# Redesigning a nanobody against a YgiT-type zinc finger protein

The target was a bacterial YgiT-type zinc finger protein: MPKKTKSSKPAACGSCGGTDLVRRITTYPVMLTGDLEGRQIDVGRVALHQCRACGHMMPTPAGQAKVDRLVERGIELFRDLGGPRPPAGA

Starting nanobody, numbered sequentially along its chain: QVQLQESGGGLVQPGGSLRLSCAASGDTSGYIAYGWYRQSPGKQRELVATIFDFGVIAHVYSVKGRFTISRENAKNAWYLQMNSLKPEDTGVYYCHARTRSGVDSWGQGTQVTVSS

In silico complex, binder last:
């Protein structure tokens, strides 16, 4: 298996183009779409770079992998827990 | 299965705050989700917010920035801090927990009324 680990720091902010980026571990919100529109999943302790100029958050590759994994798991559970239909046995 | 008991409901003016508490009796070590649902008269019970044991919070947009869910593992308790309350938040609030195998536990409900 390849052991490729590239630098996760982007050269500039993807929103404003600024170069003053800081590494943080913080909560990353994910807005859901489709049949879960109107819902949000907050993923805690995500490694990311944040632009000091505009505040835009850019997860590192490892942070994005965590977000993708936990959002997928959260969506599965969220569909089962909630929505317009009553729970089983209600 | 655990038994769940809510507290902290009541009557409050618009813009006010309430803090709901859920106390669980029994062992919660096999549980994956801890949350809050609400139900208005004549409507289906809806999920408000839930916290998963893997560190993810899920909630509806209508409560974003106003409600905060938290959990105290040592006390087998979780909470819903409700700020900036609106008349549409009126309803019976139920605490909820789910095991990894999909078994649900429910509280009896606590009334929250937001009215002038």

All structures and binding outcomes here were computed, not measured.

## Trial 1

Predicted affinity after Thr50→Ile/Phe54→Ile/Ile57→Leu, all in the binder's CDR2, stood below that of the starting design. Thr50 had grazed target Leu81, Phe54 had rested on helix residues Leu70, Arg73 and Leu77, and Ile57 had shared a backbone hydrogen bond with Asp42. No reliable pose emerged, but isoleucine may have covered the helix less well than the ring.

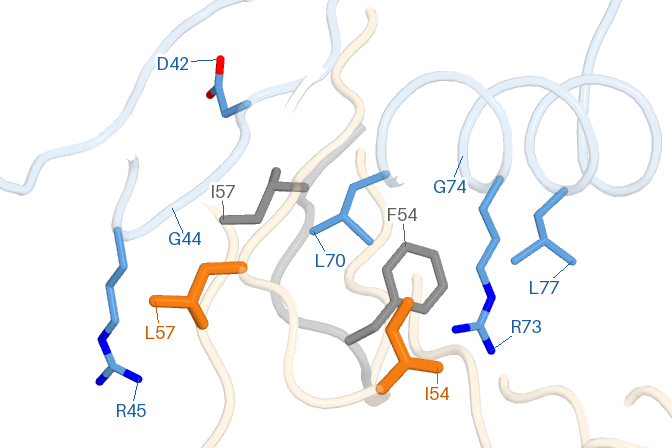
Phe54→Ile/Ile57→Leu laid onto the earlier pose near Asp42, Leu70 and Leu77, with old side chains gray, new ones orange and target residues blue. In every panel, a dashed line is a polar contact in that particular model; the description keeps to bonds found in a majority of the models.

## Trial 2

The bottom line on Phe52→Lys/Val56→Tyr/Arg98→Met was much poorer predicted binding. Phe52 had lain against target Leu77 and Leu81, Val56 against Ile41 and Leu70, and CDR3's Arg98 had formed a salt bridge with Asp80. Placement was uncertain, though a charge among leucines, added bulk and a lost ion pair were all plausible costs.

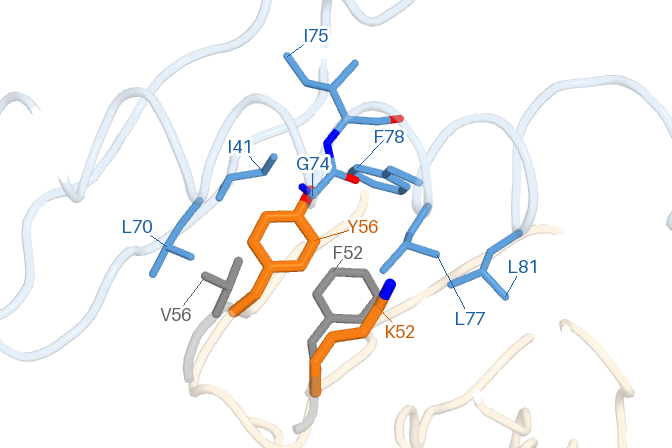
Phe52→Lys/Val56→Tyr laid onto the earlier pose near target Ile41, Leu70, Leu77 and Leu81.

## Trial 3

Versus the running best, Phe52→Lys/Val56→Asn was predicted to be the weaker binder. It had no dependable pose. Both changes put polar groups where the binder had met hydrophobic side chains, and burying such groups without partners is usually costly.

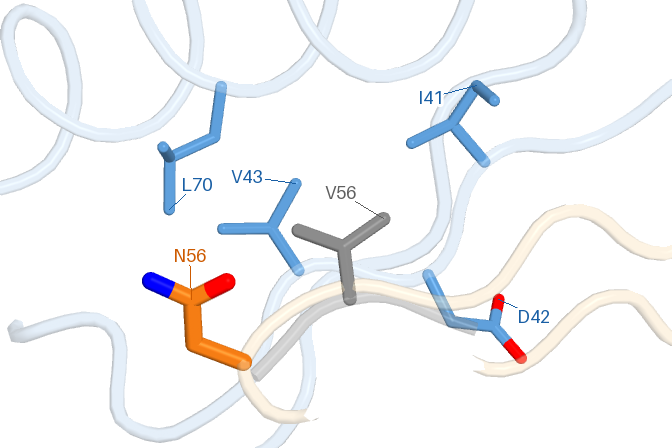
Val56→Asn with target Ile41, Asp42, Val43 and Leu70.

## Trial 4

His59→Thr/Arg98→Lys weakened predicted affinity for the target. CDR2's His59 had paired backbones with target Gln40, leaned on that residue and hydrogen-bonded to Asp42. The new pose was unresolved. Threonine may have been too short, and lysine kept arginine's charge without its broad hydrogen-bonding tip.

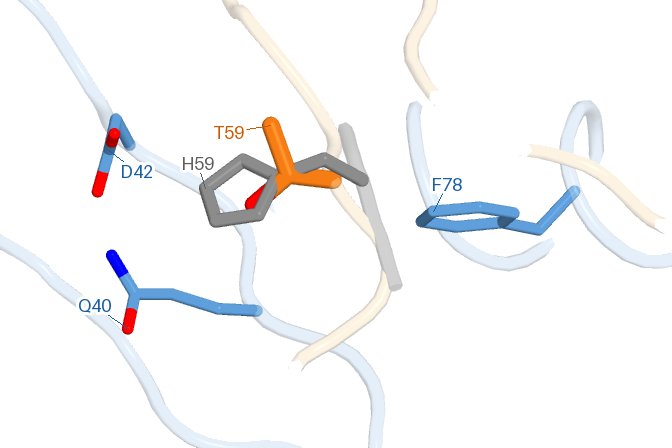
His59→Thr with target Gln40, Asp42 and Phe78.

## Trial 5

Modelling placed Phe52→Ser/Val56→Tyr/Ile57→Leu far below the running best, with no trustworthy pose. Serine offered little to cover target Leu77 and Leu81, while tyrosine may have crowded the space by Ile41 and Leu70.

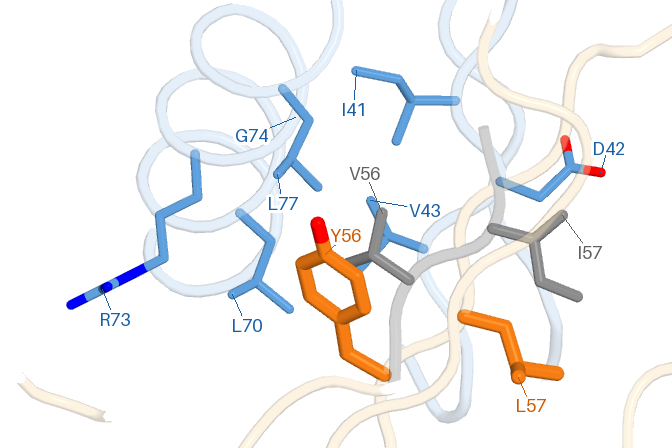
Val56→Tyr/Ile57→Leu with target Ile41, Asp42 and Leu70.

## Trial 6

Val56→Ala/Ala58→Leu, applied to CDR2, yielded a much tighter predicted binder and became the running best. Ala56 only brushed target strand residues Ile41, Asp42 and Val43. Where Ala58 had met Phe78 alone, Leu58 also reached Ile41, spanning helix and strand. Shifting hydrophobic bulk from 56 to 58 probably improved the fit, although neither change was tested alone.

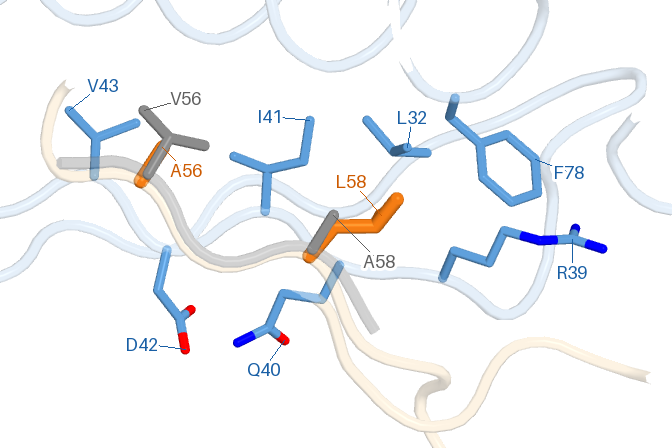
Val56→Ala/Ala58→Leu with target Ile41, Asp42, Val43 and Phe78.

## Trial 7

Predicted affinity after Ala56→Phe/His59→Phe stood far below that of the running best. The complex could not be modelled with confidence. As with tyrosine, a ring at 56 may not have fitted beside the target strand, and Phe59 lacked histidine's polar atoms next to Gln40.

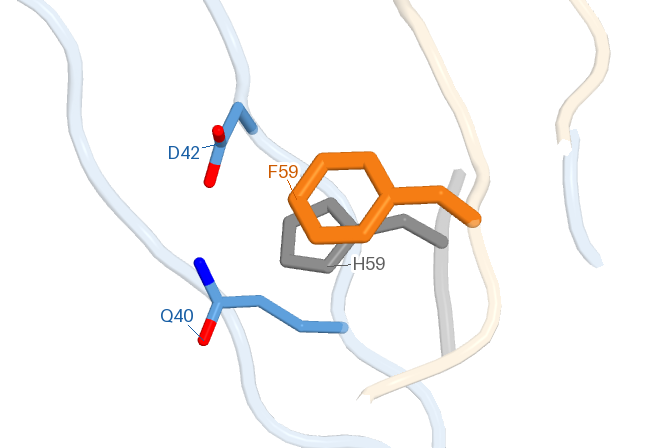
His59→Phe with target Gln40 and Asp42.

## Trial 8

For Leu58→Phe/Arg98→Tyr, the bottom line was much poorer predicted binding. Phe58 kept target Ile41 and Phe78 and added Leu32 and Arg39. Tyr98 lay against Asp80 and Leu81, as arginine had. These contacts did not explain the drop, though crowding at 58 or the missing charge near Asp80 could have mattered.

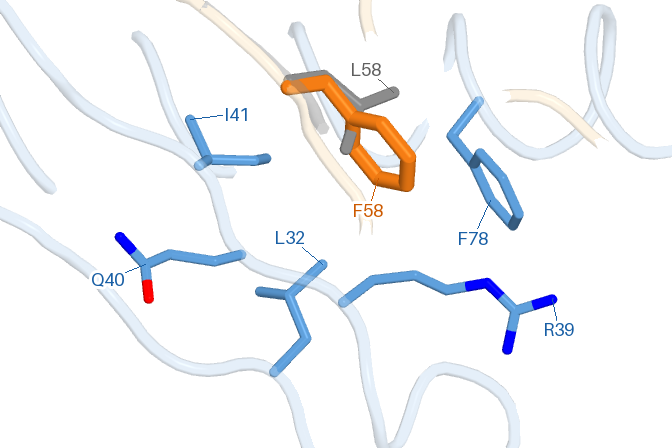
Leu58→Phe with target Leu32, Arg39, Ile41 and Phe78.

## Trial 9

Versus the running best, Phe54→Asn/Leu58→Asp was predicted to be by far the weaker binder. No convincing pose was found. Asparagine removed the ring from the target helix, and aspartate brought a charge to the site between Ile41 and Phe78, both probably poor matches for oily surfaces.

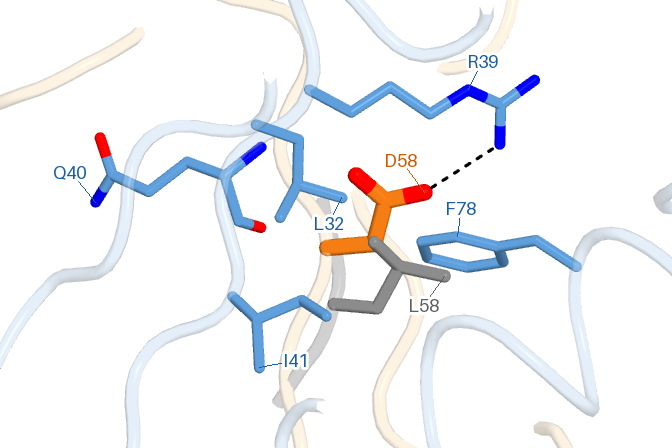
Leu58→Asp with target Leu32, Ile41 and Phe78.

## Trial 10

Tyr34→Leu/Asp53→Ser/Thr99→Ser, one change in each CDR, improved predicted affinity and joined Ala56 and Leu58 in the running best. None of the three positions touched the target consistently, before or after. However, binder Phe54 gained contact with Gly74, and Arg98 regained its salt bridge with Asp80. The benefit was presumably indirect, perhaps through loop positioning.

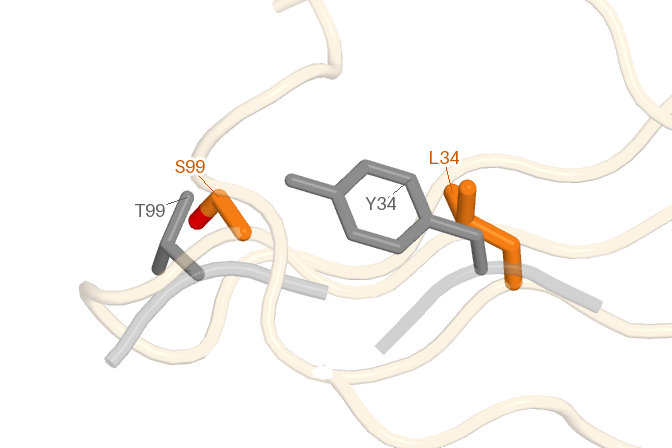
Tyr34→Leu/Thr99→Ser, with no target residue close enough to draw.

## Trial 11

Modelling put Phe52→Leu/Arg98→Tyr far below the running best. Leu52 kept target Leu77 but lost Gly74, while Tyr98 gave up Asp80 and lay against Leu81 and Arg85. Binder His96 also left Leu81. A salt bridge from binder Asp104 to Arg85 and a hydrogen bond from Tyr37 to Leu81's backbone apparently did not compensate.

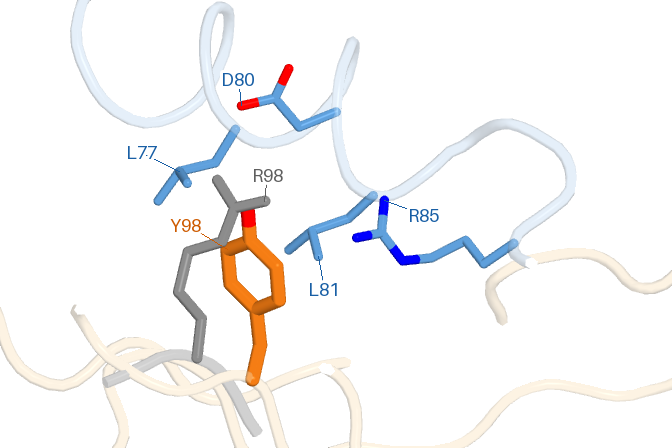
Arg98→Tyr with target Leu77, Asp80, Leu81 and Arg85.

## Trial 12

Gly30→Arg/Ile57→Thr/Arg100→Tyr yielded a looser predicted binder. Positions 30 (CDR1) and 100 (CDR3) made no lasting target contact in either design, and Thr57 preserved the backbone bond to Asp42. The contacts left the decline unexplained.

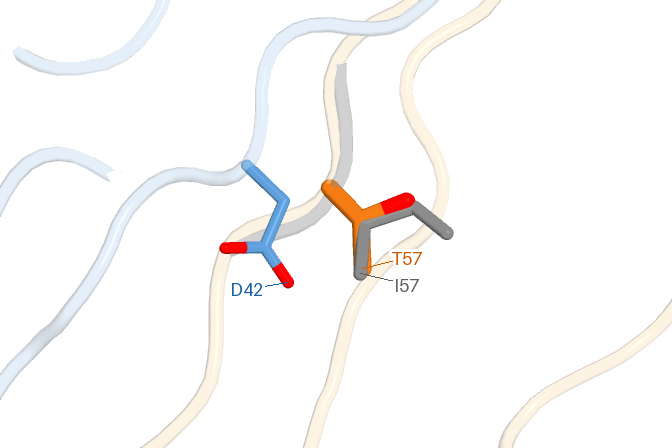
Ile57→Thr with target Asp42.

## Trial 13

Predicted affinity after Arg100→Tyr/Ser101→Arg stood about level with that of the running best, which was retained. Neither original CDR3 residue had held the target. Tyr100 just skimmed Arg73 and Arg101 found no stable partner, suggesting that this stretch contributed little directly.

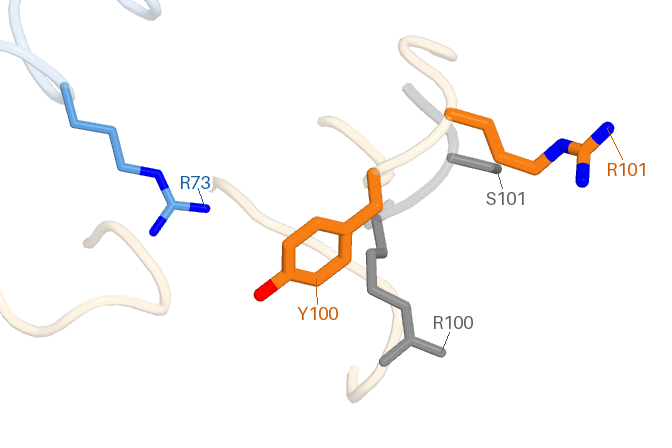
Arg100→Tyr/Ser101→Arg with target Arg73.

## Trial 14

The verdict on Phe52→His/Arg98→Lys/Asp104→Arg was much poorer predicted binding, without a credible pose. Histidine put a more polar ring by target Gly74 and Leu77, and lysine altered Asp80's partner. CDR3's Asp104 had only grazed Leu81, but reversing its charge might have repelled Arg85.

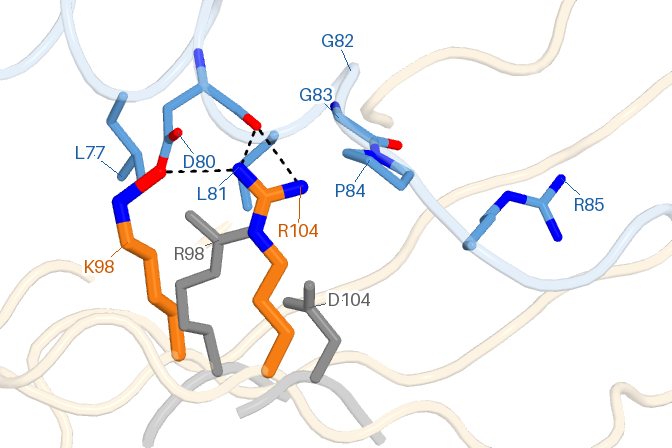
Arg98→Lys/Asp104→Arg with target Asp80, Leu81 and Arg85.

## Trial 15

Versus the running best, Gly55→Leu/Ile57→Leu was expected to bind far more weakly. Both CDR2 backbone bonds survived, from 55 to target Gly44 and from 57 to Asp42, so the contacts gave no explanation. Glycine tolerates backbone angles that other residues resist, and replacing it may have strained the loop.

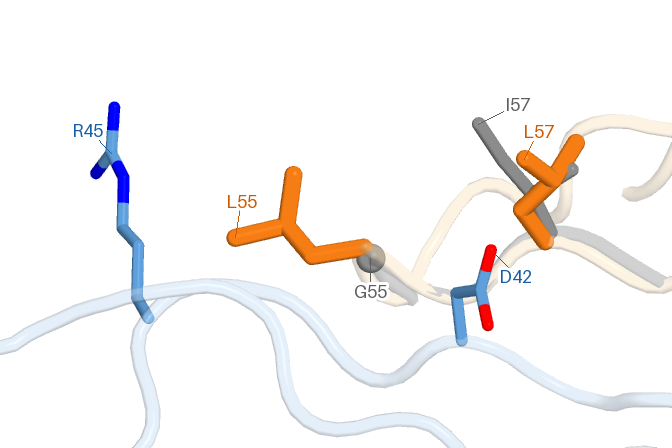
Gly55→Leu/Ile57→Leu with target Asp42 and Arg45.

## Trial 16

Ile32→Val/Phe52→Ser/His59→Ala greatly weakened predicted affinity. Val32 in CDR1 and Ser52 now scarcely reached target Leu77. Ala59 kept its backbone bond to Gln40 but lost the side-chain bonds to Gln40 and Asp42. Binder Lys64 and His96 also released Gln40 and Leu81, respectively, although Tyr37 gained a bond to Leu81's backbone. The smaller side chains probably loosened the hold on both helix and strand.

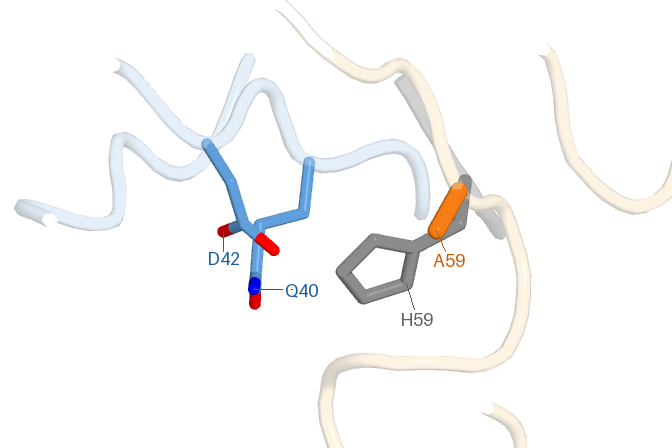
His59→Ala with target Gln40 and Asp42.

## Trial 17

Modelling placed Ile32→Leu/Gly55→Leu below the running best. Leu32 only brushed target Arg73 and Leu77, whereas isoleucine had sat firmly on Leu77. Leu55 kept the Gly44 bond and added contact with Arg45, and binder Asp104 paired with Arg85. Looser helix packing or loop strain may have outweighed those additions.

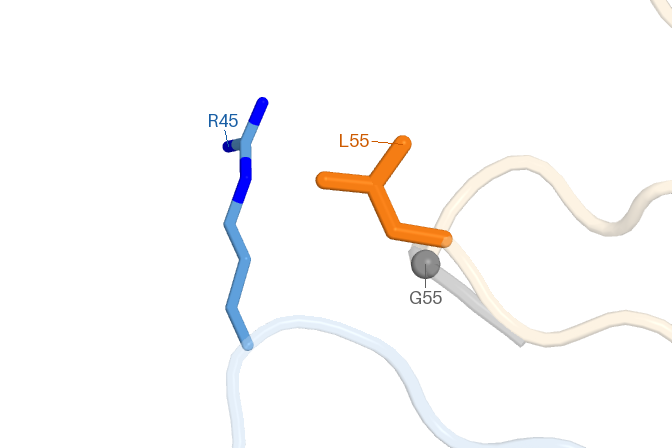
Gly55→Leu with target Arg45.

## Trial 18

Phe52→Gly/Gly55→Ser/Ile57→Tyr yielded a much looser predicted binder with a shifted pose. Gly52 hardly met target Leu77, and Ser55 lost Gly44. Tyr57 switched its backbone bond from Asp42 to Gly44 and reached Arg45 and Lys66. Despite new contacts elsewhere, binder Ile32 left Leu77 and Phe54 left Leu70 and Gly74, suggesting that CDR2 had slipped from its favored alignment.

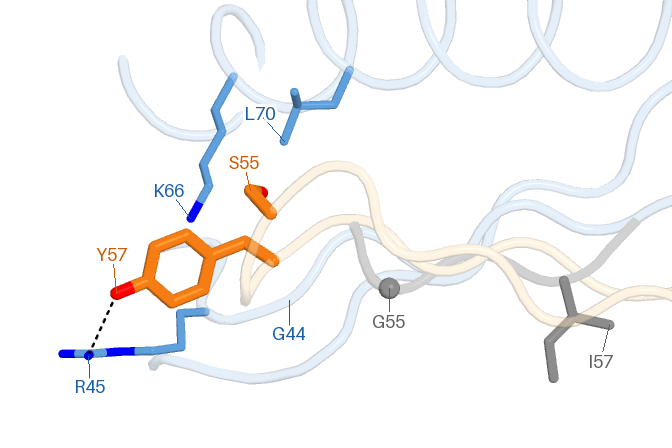
Gly55→Ser/Ile57→Tyr, with the old binder laid onto the new pose, near target Gly44, Arg45, Lys66 and Leu70.

## Trial 19

Predicted affinity after Leu58→Arg/Arg98→Leu stood far below that of the running best, and the binder docked differently. Arg58 lost target Ile41 and lay on Phe78 and Leu81, while Leu98 moved to Leu70 and Arg73, without the Asp80 salt bridge. The swap probably mismatched both sites, offering charge to a hydrophobic patch and none to the acid.

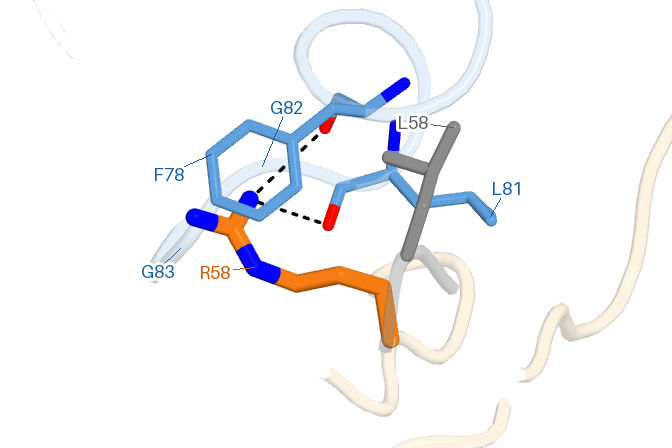
Leu58→Arg, with the old binder laid onto the new pose, near target Phe78 and Leu81.

## The final design

The best design came from trial 10 and carried Tyr34→Leu/Asp53→Ser/Val56→Ala/Ala58→Leu/Thr99→Ser. It was predicted to bind far better than the start, with a confidently modelled interface.

Final sequence: QVQLQESGGGLVQPGGSLRLSCAASGDTSGYIALGWYRQSPGKQRELVATIFSFGAILHVYSVKGRFTISRENAKNAWYLQMNSLKPEDTGVYYCHARSRSGVDSWGQGTQVTVSS

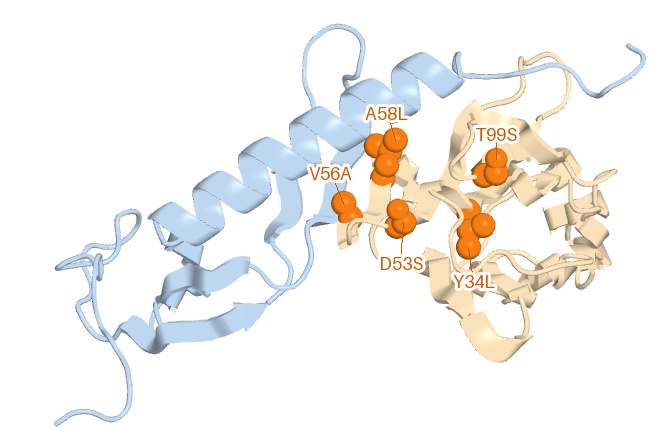
The whole final complex, with the target pale blue, the binder pale orange and side chains that differ from the start as orange spheres.

## What this target wants from a binder

The predictions favored hydrophobic cover for the target helix: binder Ile32 on Leu77, Phe52 and Phe54 over Gly74 and Leu77, and framework Leu47 on Phe78. They also favored a small residue at 56 together with a medium hydrophobic one at 58, bridging Ile41 and Phe78. Further along the helix, His96 and Arg98 covered Leu81, with arginine supplying a charge for Asp80.

Along the target strand and its flanking loops, the favored pose paired the backbones of binder Gly55, Ile57, His59 and Tyr61 with Gly44, Asp42, Gln40 and Gly38, respectively. Polar side chains added hydrogen bonds from His59 to Gln40 and Asp42, and from Lys64 to Gln40.

The predictions disfavored variants with rings at 56, a ring or charge at 58, or replacements for Ile32, Phe52, Phe54, Gly55, Ile57, His59 or Arg98. Because every trial combined changes, these preferences remain inferences about individual positions.